# A nanobody against a macrolide ABC transporter ATP-binding protein

The target, from Alicyclobacillaceae: MIQLQQVSKTFKTGQGKVAALENINLAIKQGEFVVMTGPSGSGKSTLLSLIGLLVAPSEGTLRIGPHETSRLNERDKTELRNQKIGFVFQFPGLVNTLTARENVLLPKLFNGKLTAEDGRRADELLAEVGLSDKSDRRPHELSGGEQRRVTLARALINDPDLILADEPTGALDKGNSYRIMELFLRFHRAGKTIFMVTHDPELIAYGNRRLELQNGRIRYDNRAESTNGTIAPTI

The starting nanobody: QVQLVESGGGLVQPRGSLRLSCAASGFTLSGLIMSWYRQAPGKEREMVSTISRDGSFTNYSDSVKGRFTISRDNAKNTVYLHMNSLKPEDTAVYYCNALLGNAIPWGQGTQVTVSS

Computed backbone of the complex, before any changes:
Amino acid sequence: MIQLQQVSKTFKTGQGKVAALENINLAIKQGEFVVMTGPSGSGKSTLLSLIGLLVAPSEGTLRIGPHETSRLNERDKTELRNQKIGFVFQFPGLVNTLTARENVLLPKLFNGKLTAEDGRRADELLAEVGLSDKSDRRPHELSGGEQRRVTLARALINDPDLILADEPTGALDKGNSYRIMELFLRFHRAGKTIFMVTHDPELIAYGNRRLELQNGRIRYDNRAESTNGTIAPTI
Amino acid sequence: QVQLVESGGGLVQPRGSLRLSCAASGFTLSGLIMSWYRQAPGKEREMVSTISRDGSFTNYSDSVKGRFTISRDNAKNTVYLHMNSLKPEDTAVYYCNALLGNAIPWGQGTQVTVSS
């Protein structure tokens, strides 16, 4: 599904360089539920953005399925991102003047007018996240937990194979956090690959693979049977 | 290097107009849903407008609807915010960013000041 080979990411700011990631080697198979932790500034969001095709590696290779992403033009990257990757980010959240249904449909607006099938799919996803009765509500009429469930439905509208999540339970109470994580488990059981970044250690138990990122490097990967032959030499 | 540079702000009289620009370098805007945000002193950053990847769909907060127009020129890798009928409450630092892109660093923003 995802392969990073010797990937580094450096940003230039004024007079200096910031090495956000250094020599990342990572392989993620379809159907994994990966939970990655690390301190603030360790490079977690940068790694998500590389995997999400929002920025390119400075060094190394990134493959998504059969595609080496450095060989894709911008149209092909956009198509791959739109069709194969769903994003669940805490912020920025929903577009405040759109209804819940319209927010779910937002990723489909790029190819012209929405179809009746698109509308039915949005309604199905809102039902899946427990919001069938609130499809016409705007974000200010929804609780924080409900808004987060709308973002999850939005991430699934194109039926992606991969879900990328950044602090998906951030700023939620425990009851709402549990509900969000049960939805992730349900989608994982349905065959979705999940790559989740969090600082909350309680979320580690939901995944079947744990990673730790520190100072732009992978420092821990608990996949002993699968990773000892492929990922263990993360230096 | 990945960068967003906002420009076009300044001091303006009430009911005046400004045109803000957001230029991207190191990555291409054409594949992204883009938004303008603003942050007034002592307040949180808020979204004021959003534009789809091809520009065919736009959305505005209630506070700016009818006065602001978002547009994009993908060939120039730039997003614009044309602001008309400015009010003192529009005074803020204005930023652009991708709607789904926490990994794109925020620019410095551009200050808009509407005299009272």

The site combined target helices bearing Glu74, Thr78, Arg81 and Leu106 to Phe110, strands bearing Phe11, Phe87 and Phe89, and loops around Leu54 and Val95. Structures and binding changes alike came from a model's predictions, not from measurements. Numbering is sequential along each chain, without antibody conventions.

## CDR1 and CDR2 along the helices

The first mutant, Gly31Val with Asp54Gly, was predicted to bind far less tightly than the starting design. Gly31 in CDR1 had grazed the target's Thr78 and Arg81, and Asp54 in CDR2 its Phe110. The mutant could not be placed reliably on the target, so neither swap could be singled out.

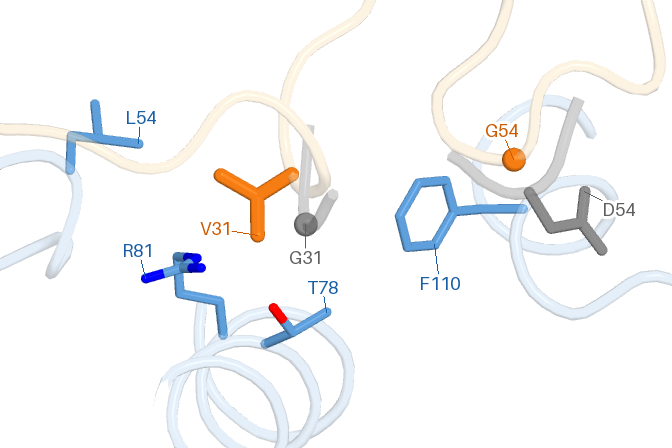
Gly31Val and Asp54Gly near target Leu54, Thr78, Arg81 and Phe110, with old side chains gray, new ones orange and target residues blue. Throughout, dashed lines are the polar contacts of just the one model drawn; the discussion ignores those that don't recur across predictions.

Once Gly26Glu and Arg53Trp were introduced, the nanobody became a tighter binder in the model. In CDR1, where glycine had made no lasting contact, Glu26 lay against the target's Phe11 and hydrogen-bonded to its Lys12 backbone. In CDR2, position 53 traded a hydrogen bond to target Asn82 for packing on Leu109 and Phe110, plausible partners for an indole. The binder's Asn102 also reached target Leu54. Both swaps entered the running best.

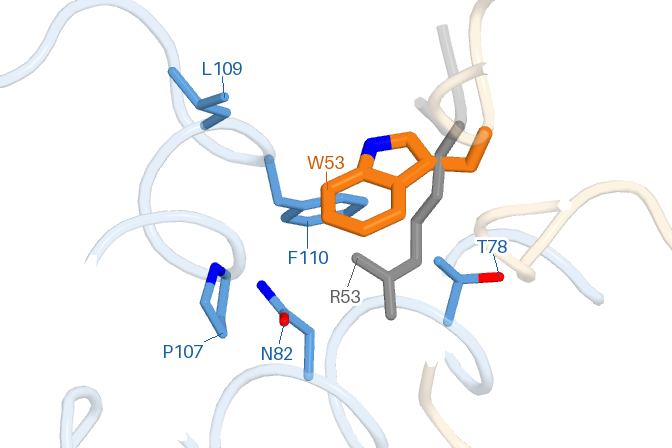
Arg53Trp with target Asn82, Leu109 and Phe110.

Gly31Gln alone made a much worse predicted binder than the running best. The glycine's light touch on target Thr78 and Arg81 again gave way to no dependable pose. Taken with the valine mutant, this suggested that position 31 lacked room for these side chains or needed glycine's backbone freedom.

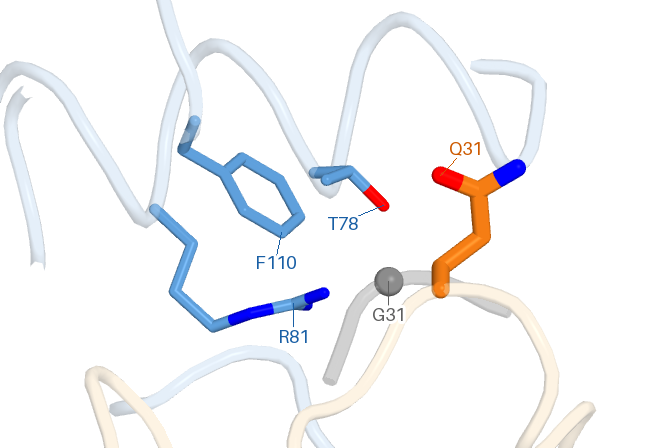
Gly31Gln beside target Thr78, Arg81 and Phe110.

## CDR3 and the hydrophobic patch

With Phe57Leu and Leu99Pro, binding was expected to weaken sharply. Phe57 in CDR2 had rested on target Leu106 and Leu109, and Leu99 in CDR3 on Gly93 and Val95. No trustworthy complex emerged. A smaller side chain at 57 or a proline-constrained backbone at 99 could each have been responsible.

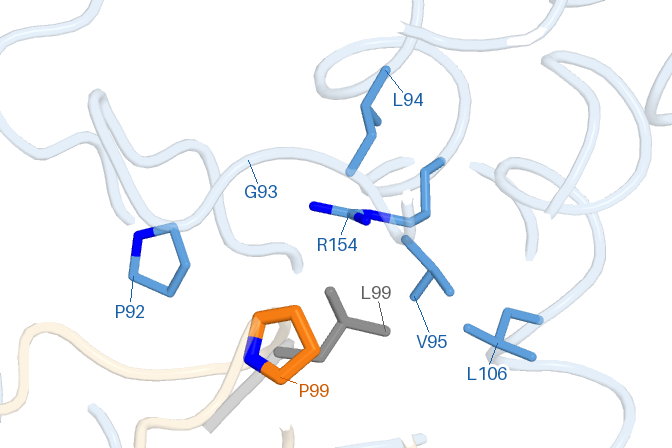
Leu99Pro near target Gly93, Leu94 and Val95.

Carrying Trp53His and Gly101Arg, the modelled complex appeared more stable than the running best. His53 kept the target's Phe110 but released Leu109, while the binder's Ile33 gained Phe110. In CDR3, Gly101 had only skimmed the target, whereas Arg101 packed against its Arg81, Phe87 and Phe110. Filling that space may have outweighed the repulsion between two arginines, though the swaps were not tested separately. Both were kept.

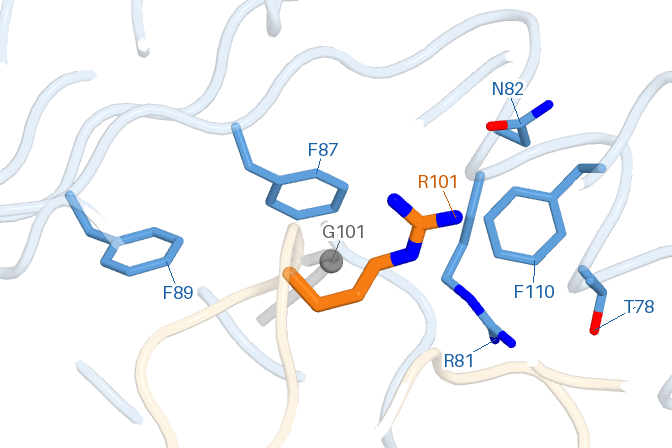
Gly101Arg among target Arg81, Phe87, Phe89 and Phe110.

The Thr28Pro, Leu100Arg mutant was predicted to bind much less tightly than the running best. Proline in CDR1 preserved threonine's contact with target Glu74. Leu100 in CDR3 had packed on target Leu106, Pro107 and Arg154; arginine moved to Phe87 and Phe89, bringing another positive charge near Arg81. Repulsion was a possible cost, and the binder's Val2 and Glu26 also left target Phe11.

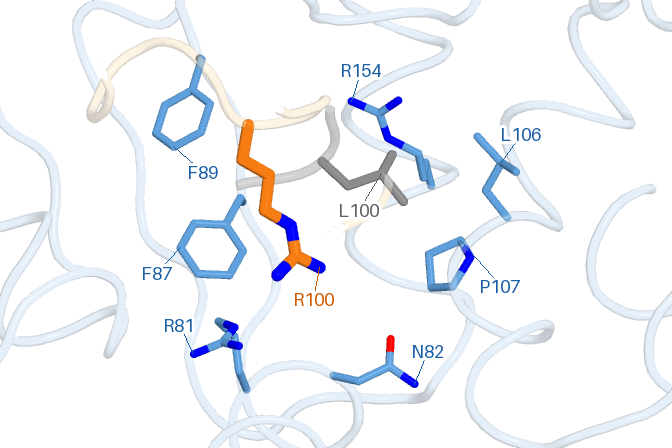
Leu100Arg with target Arg81, Phe87, Phe89, Leu106, Pro107 and Arg154.

## The Phe11 strand and the Val95 loop

With Glu26Gln, the nanobody became a weaker binder in the prediction. Glutamine held neither the target's Phe11 nor its Lys12 backbone, and the binder's Val2 and Phe27 slipped off target Leu54. Since the two side chains are nearly the same size, the carboxylate, a stronger hydrogen-bond acceptor, probably mattered.

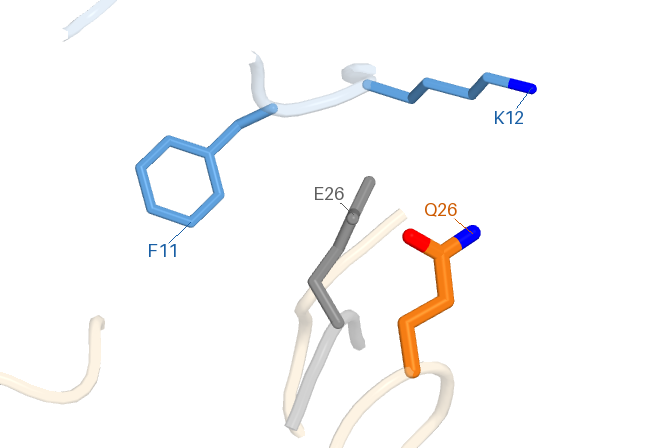
Glu26Gln beside target Phe11 and Lys12.

Leu32Ile with Asn59Ser gave a far worse computed binder than the running best. Either residue at CDR1 position 32 only brushed target Leu54 and Arg81. In CDR2, Ser59 retained asparagine's hydrogen bond to target Thr97 but no longer reached Val95. The binder's Val2 contacts and Glu26 hydrogen bond also disappeared, so the damage may not have been local.

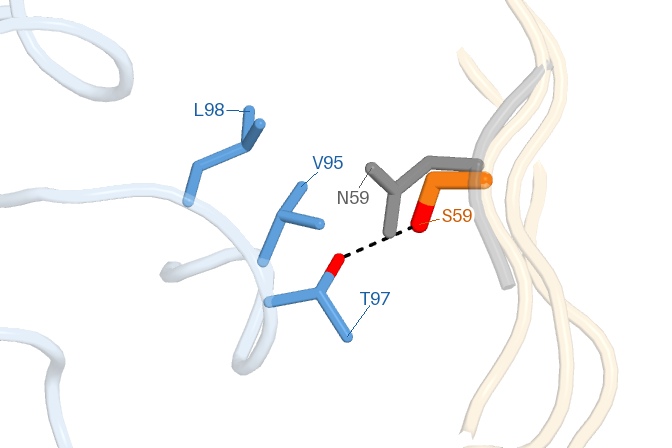
Asn59Ser with target Val95, Thr97 and Leu98.

## CDR3 between Arg81 and Gly93

When Arg101Ile was applied, predicted binding strengthened. Isoleucine still packed on the target's Arg81 and Phe87, exchanged Phe110 for Phe89, and removed the pairing of like charges. The site seemed to reward bulk, preferably uncharged and hydrophobic. Despite a few contacts lost elsewhere, this became the running best.

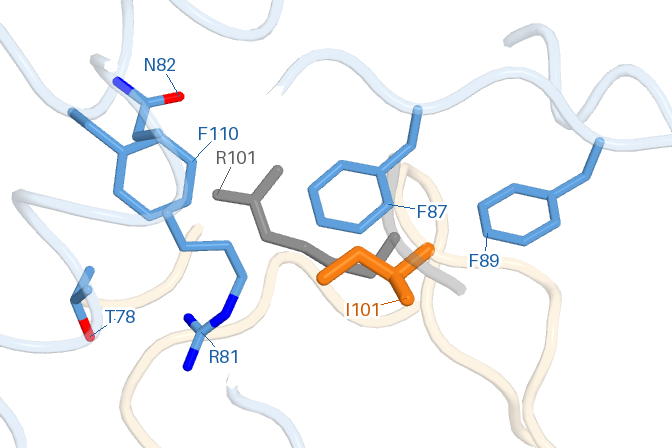
Arg101Ile among target Arg81, Phe87, Phe89 and Phe110.

Carrying Leu99Gly and Ile101Gly, the modelled complex appeared far less stable than the running best. Position 99 lost its hold on target Gly93 and Val95, and position 101 went from packing on Arg81, Phe87 and Phe89 to grazing Phe89, Phe91 and Gly93. Removing both side chains presumably emptied the interface and loosened CDR3.

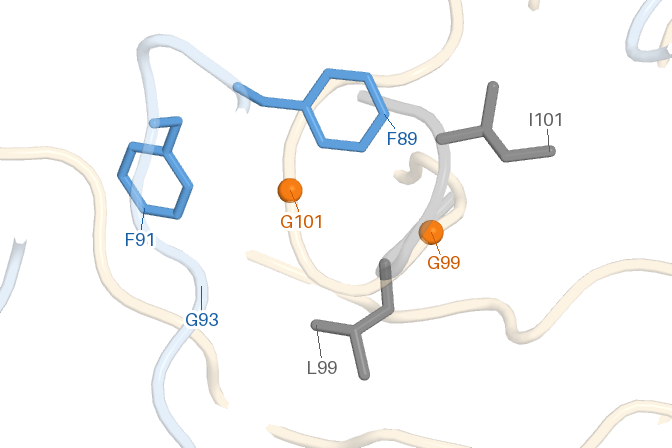
Ile101Gly and Leu99Gly near target Phe89, Phe91 and Gly93, with the old binder laid onto the new pose.

The Leu99Asn, Asn102Tyr mutant was expected to bind much less tightly than the running best. Asn99 replaced leucine's packing on target Gly93 and Val95 with a hydrogen bond to the Gly93 backbone. Tyr102 lay against target Leu54 and Phe87, where asparagine had just skimmed Phe89 and Phe91, but the binder's Ile101 lost Phe89. The new contacts apparently did not repay the lost hydrophobic packing.

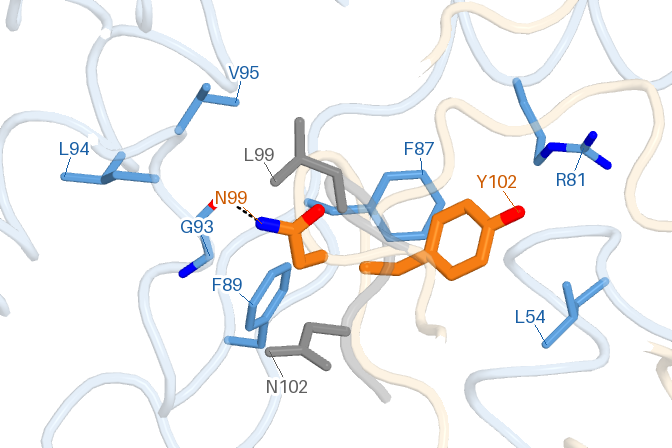
Asn102Tyr and Leu99Asn with target Leu54, Phe87, Gly93 and Val95.

## Around Thr97, Pro107 and Leu54

Once Thr28Ala and Asn59Met were introduced, the nanobody became a much weaker predicted binder. Ala28 still met target Glu74. Met59 abandoned target Val95 and the Thr97 hydrogen bond, which its side chain could not supply, and took up Leu106. The binder's Phe57 shifted from Leu106 to Phe110 and His53 lost Phe110, suggesting a disturbed CDR2.

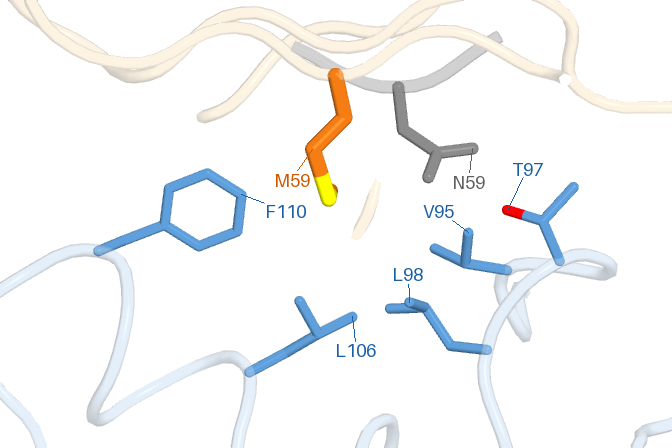
Asn59Met with target Val95, Thr97, Leu106 and Phe110.

Leu100Glu with Asn102Met was a far worse binder than the running best in the model. Glutamate gave up leucine's packing on target Pro107 and Arg154 for glancing contacts, forming no salt bridge. Met102 engaged target Leu48, Ser49 and Phe87 more firmly than asparagine had engaged anything, but the binder's Ile101 came off Arg81 and Phe89. Either a charge in nonpolar surroundings or a displaced loop could have explained the loss.

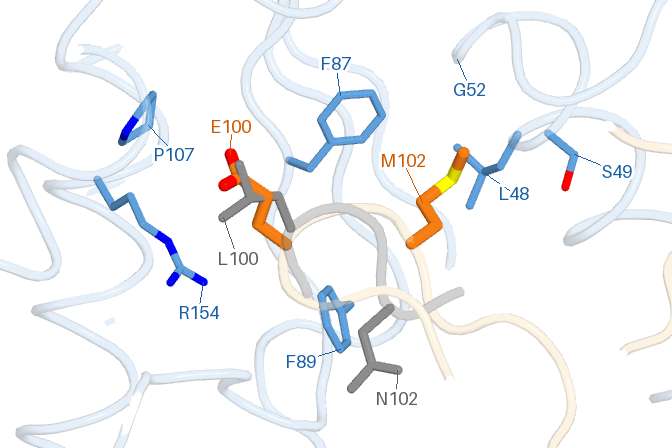
Leu100Glu and Asn102Met with target Leu48, Ser49, Phe87, Pro107 and Arg154.

With Phe27Tyr, predicted binding stayed about the same. This CDR1 ring went from brushing target Leu54 and Val55 to packing on them. The binder's Glu26 gained a salt bridge to target Lys9, and Gln3 replaced Val2 against target Phe11. The added contacts brought no clear benefit, and the running best kept phenylalanine.

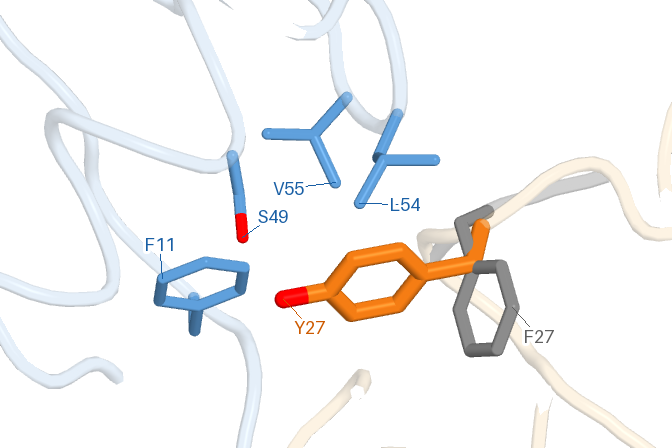
Phe27Tyr beside target Phe11, Leu54 and Val55.

Carrying Ser30Asp and Leu100His, the computed complex appeared far less stable than the running best. CDR1 position 30 remained marginal, moving from target Glu74 toward Thr78 and Arg81. His100 lost Pro107 and only grazed the target's Phe87, Phe89 and Arg154, while the binder's Asn102 gained a hydrogen bond to the target's Phe91 backbone. Like arginine and glutamate, histidine may have been too polar here, although none was tested alone.

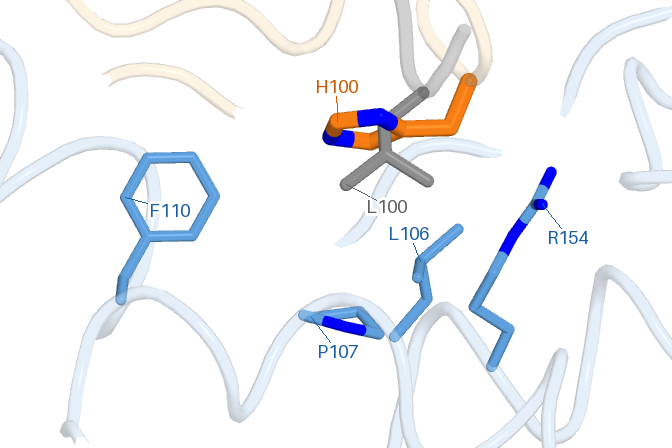
Leu100His with target Leu106, Pro107, Phe110 and Arg154.

## What this surface favors

The best design carried Gly26Glu, Arg53His and Gly101Ile, and was predicted to bind far better than the start, with a confidently modelled interface.

Its sequence: QVQLVESGGGLVQPRGSLRLSCAASEFTLSGLIMSWYRQAPGKEREMVSTISHDGSFTNYSDSVKGRFTISRDNAKNTVYLHMNSLKPEDTAVYYCNALLINAIPWGQGTQVTVSS

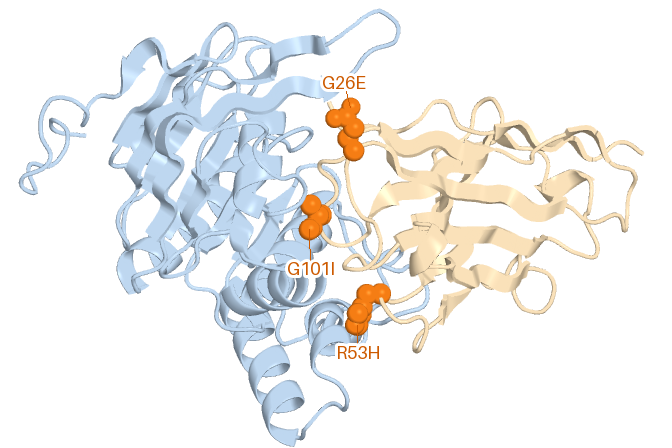
The final complex, with the target pale blue, the binder pale orange and side chains that differ from the start as orange spheres.

The predictions favored a hydrophobic CDR3: Leu99 on the target's Gly93 and Val95, Leu100 on its Pro107 and Arg154, and Ile101 on its Arg81, Phe87 and Phe89. In CDR2 they favored rings at 53 and 57 against the target's Leu106 to Phe110 helix, and Asn59 bridging its Val95 and Thr97. CDR1 did best with glutamate at 26, reaching target Phe11 and the Lys12 backbone, and glycine at 31.

Single swaps argued against glutamine at 26 or 31, and for isoleucine over a positive charge beside target Arg81. The evidence against replacing Phe57, Asn59, Leu99 or Leu100 came only from paired swaps, but every such mutant fared much worse in the model, even where new contacts formed.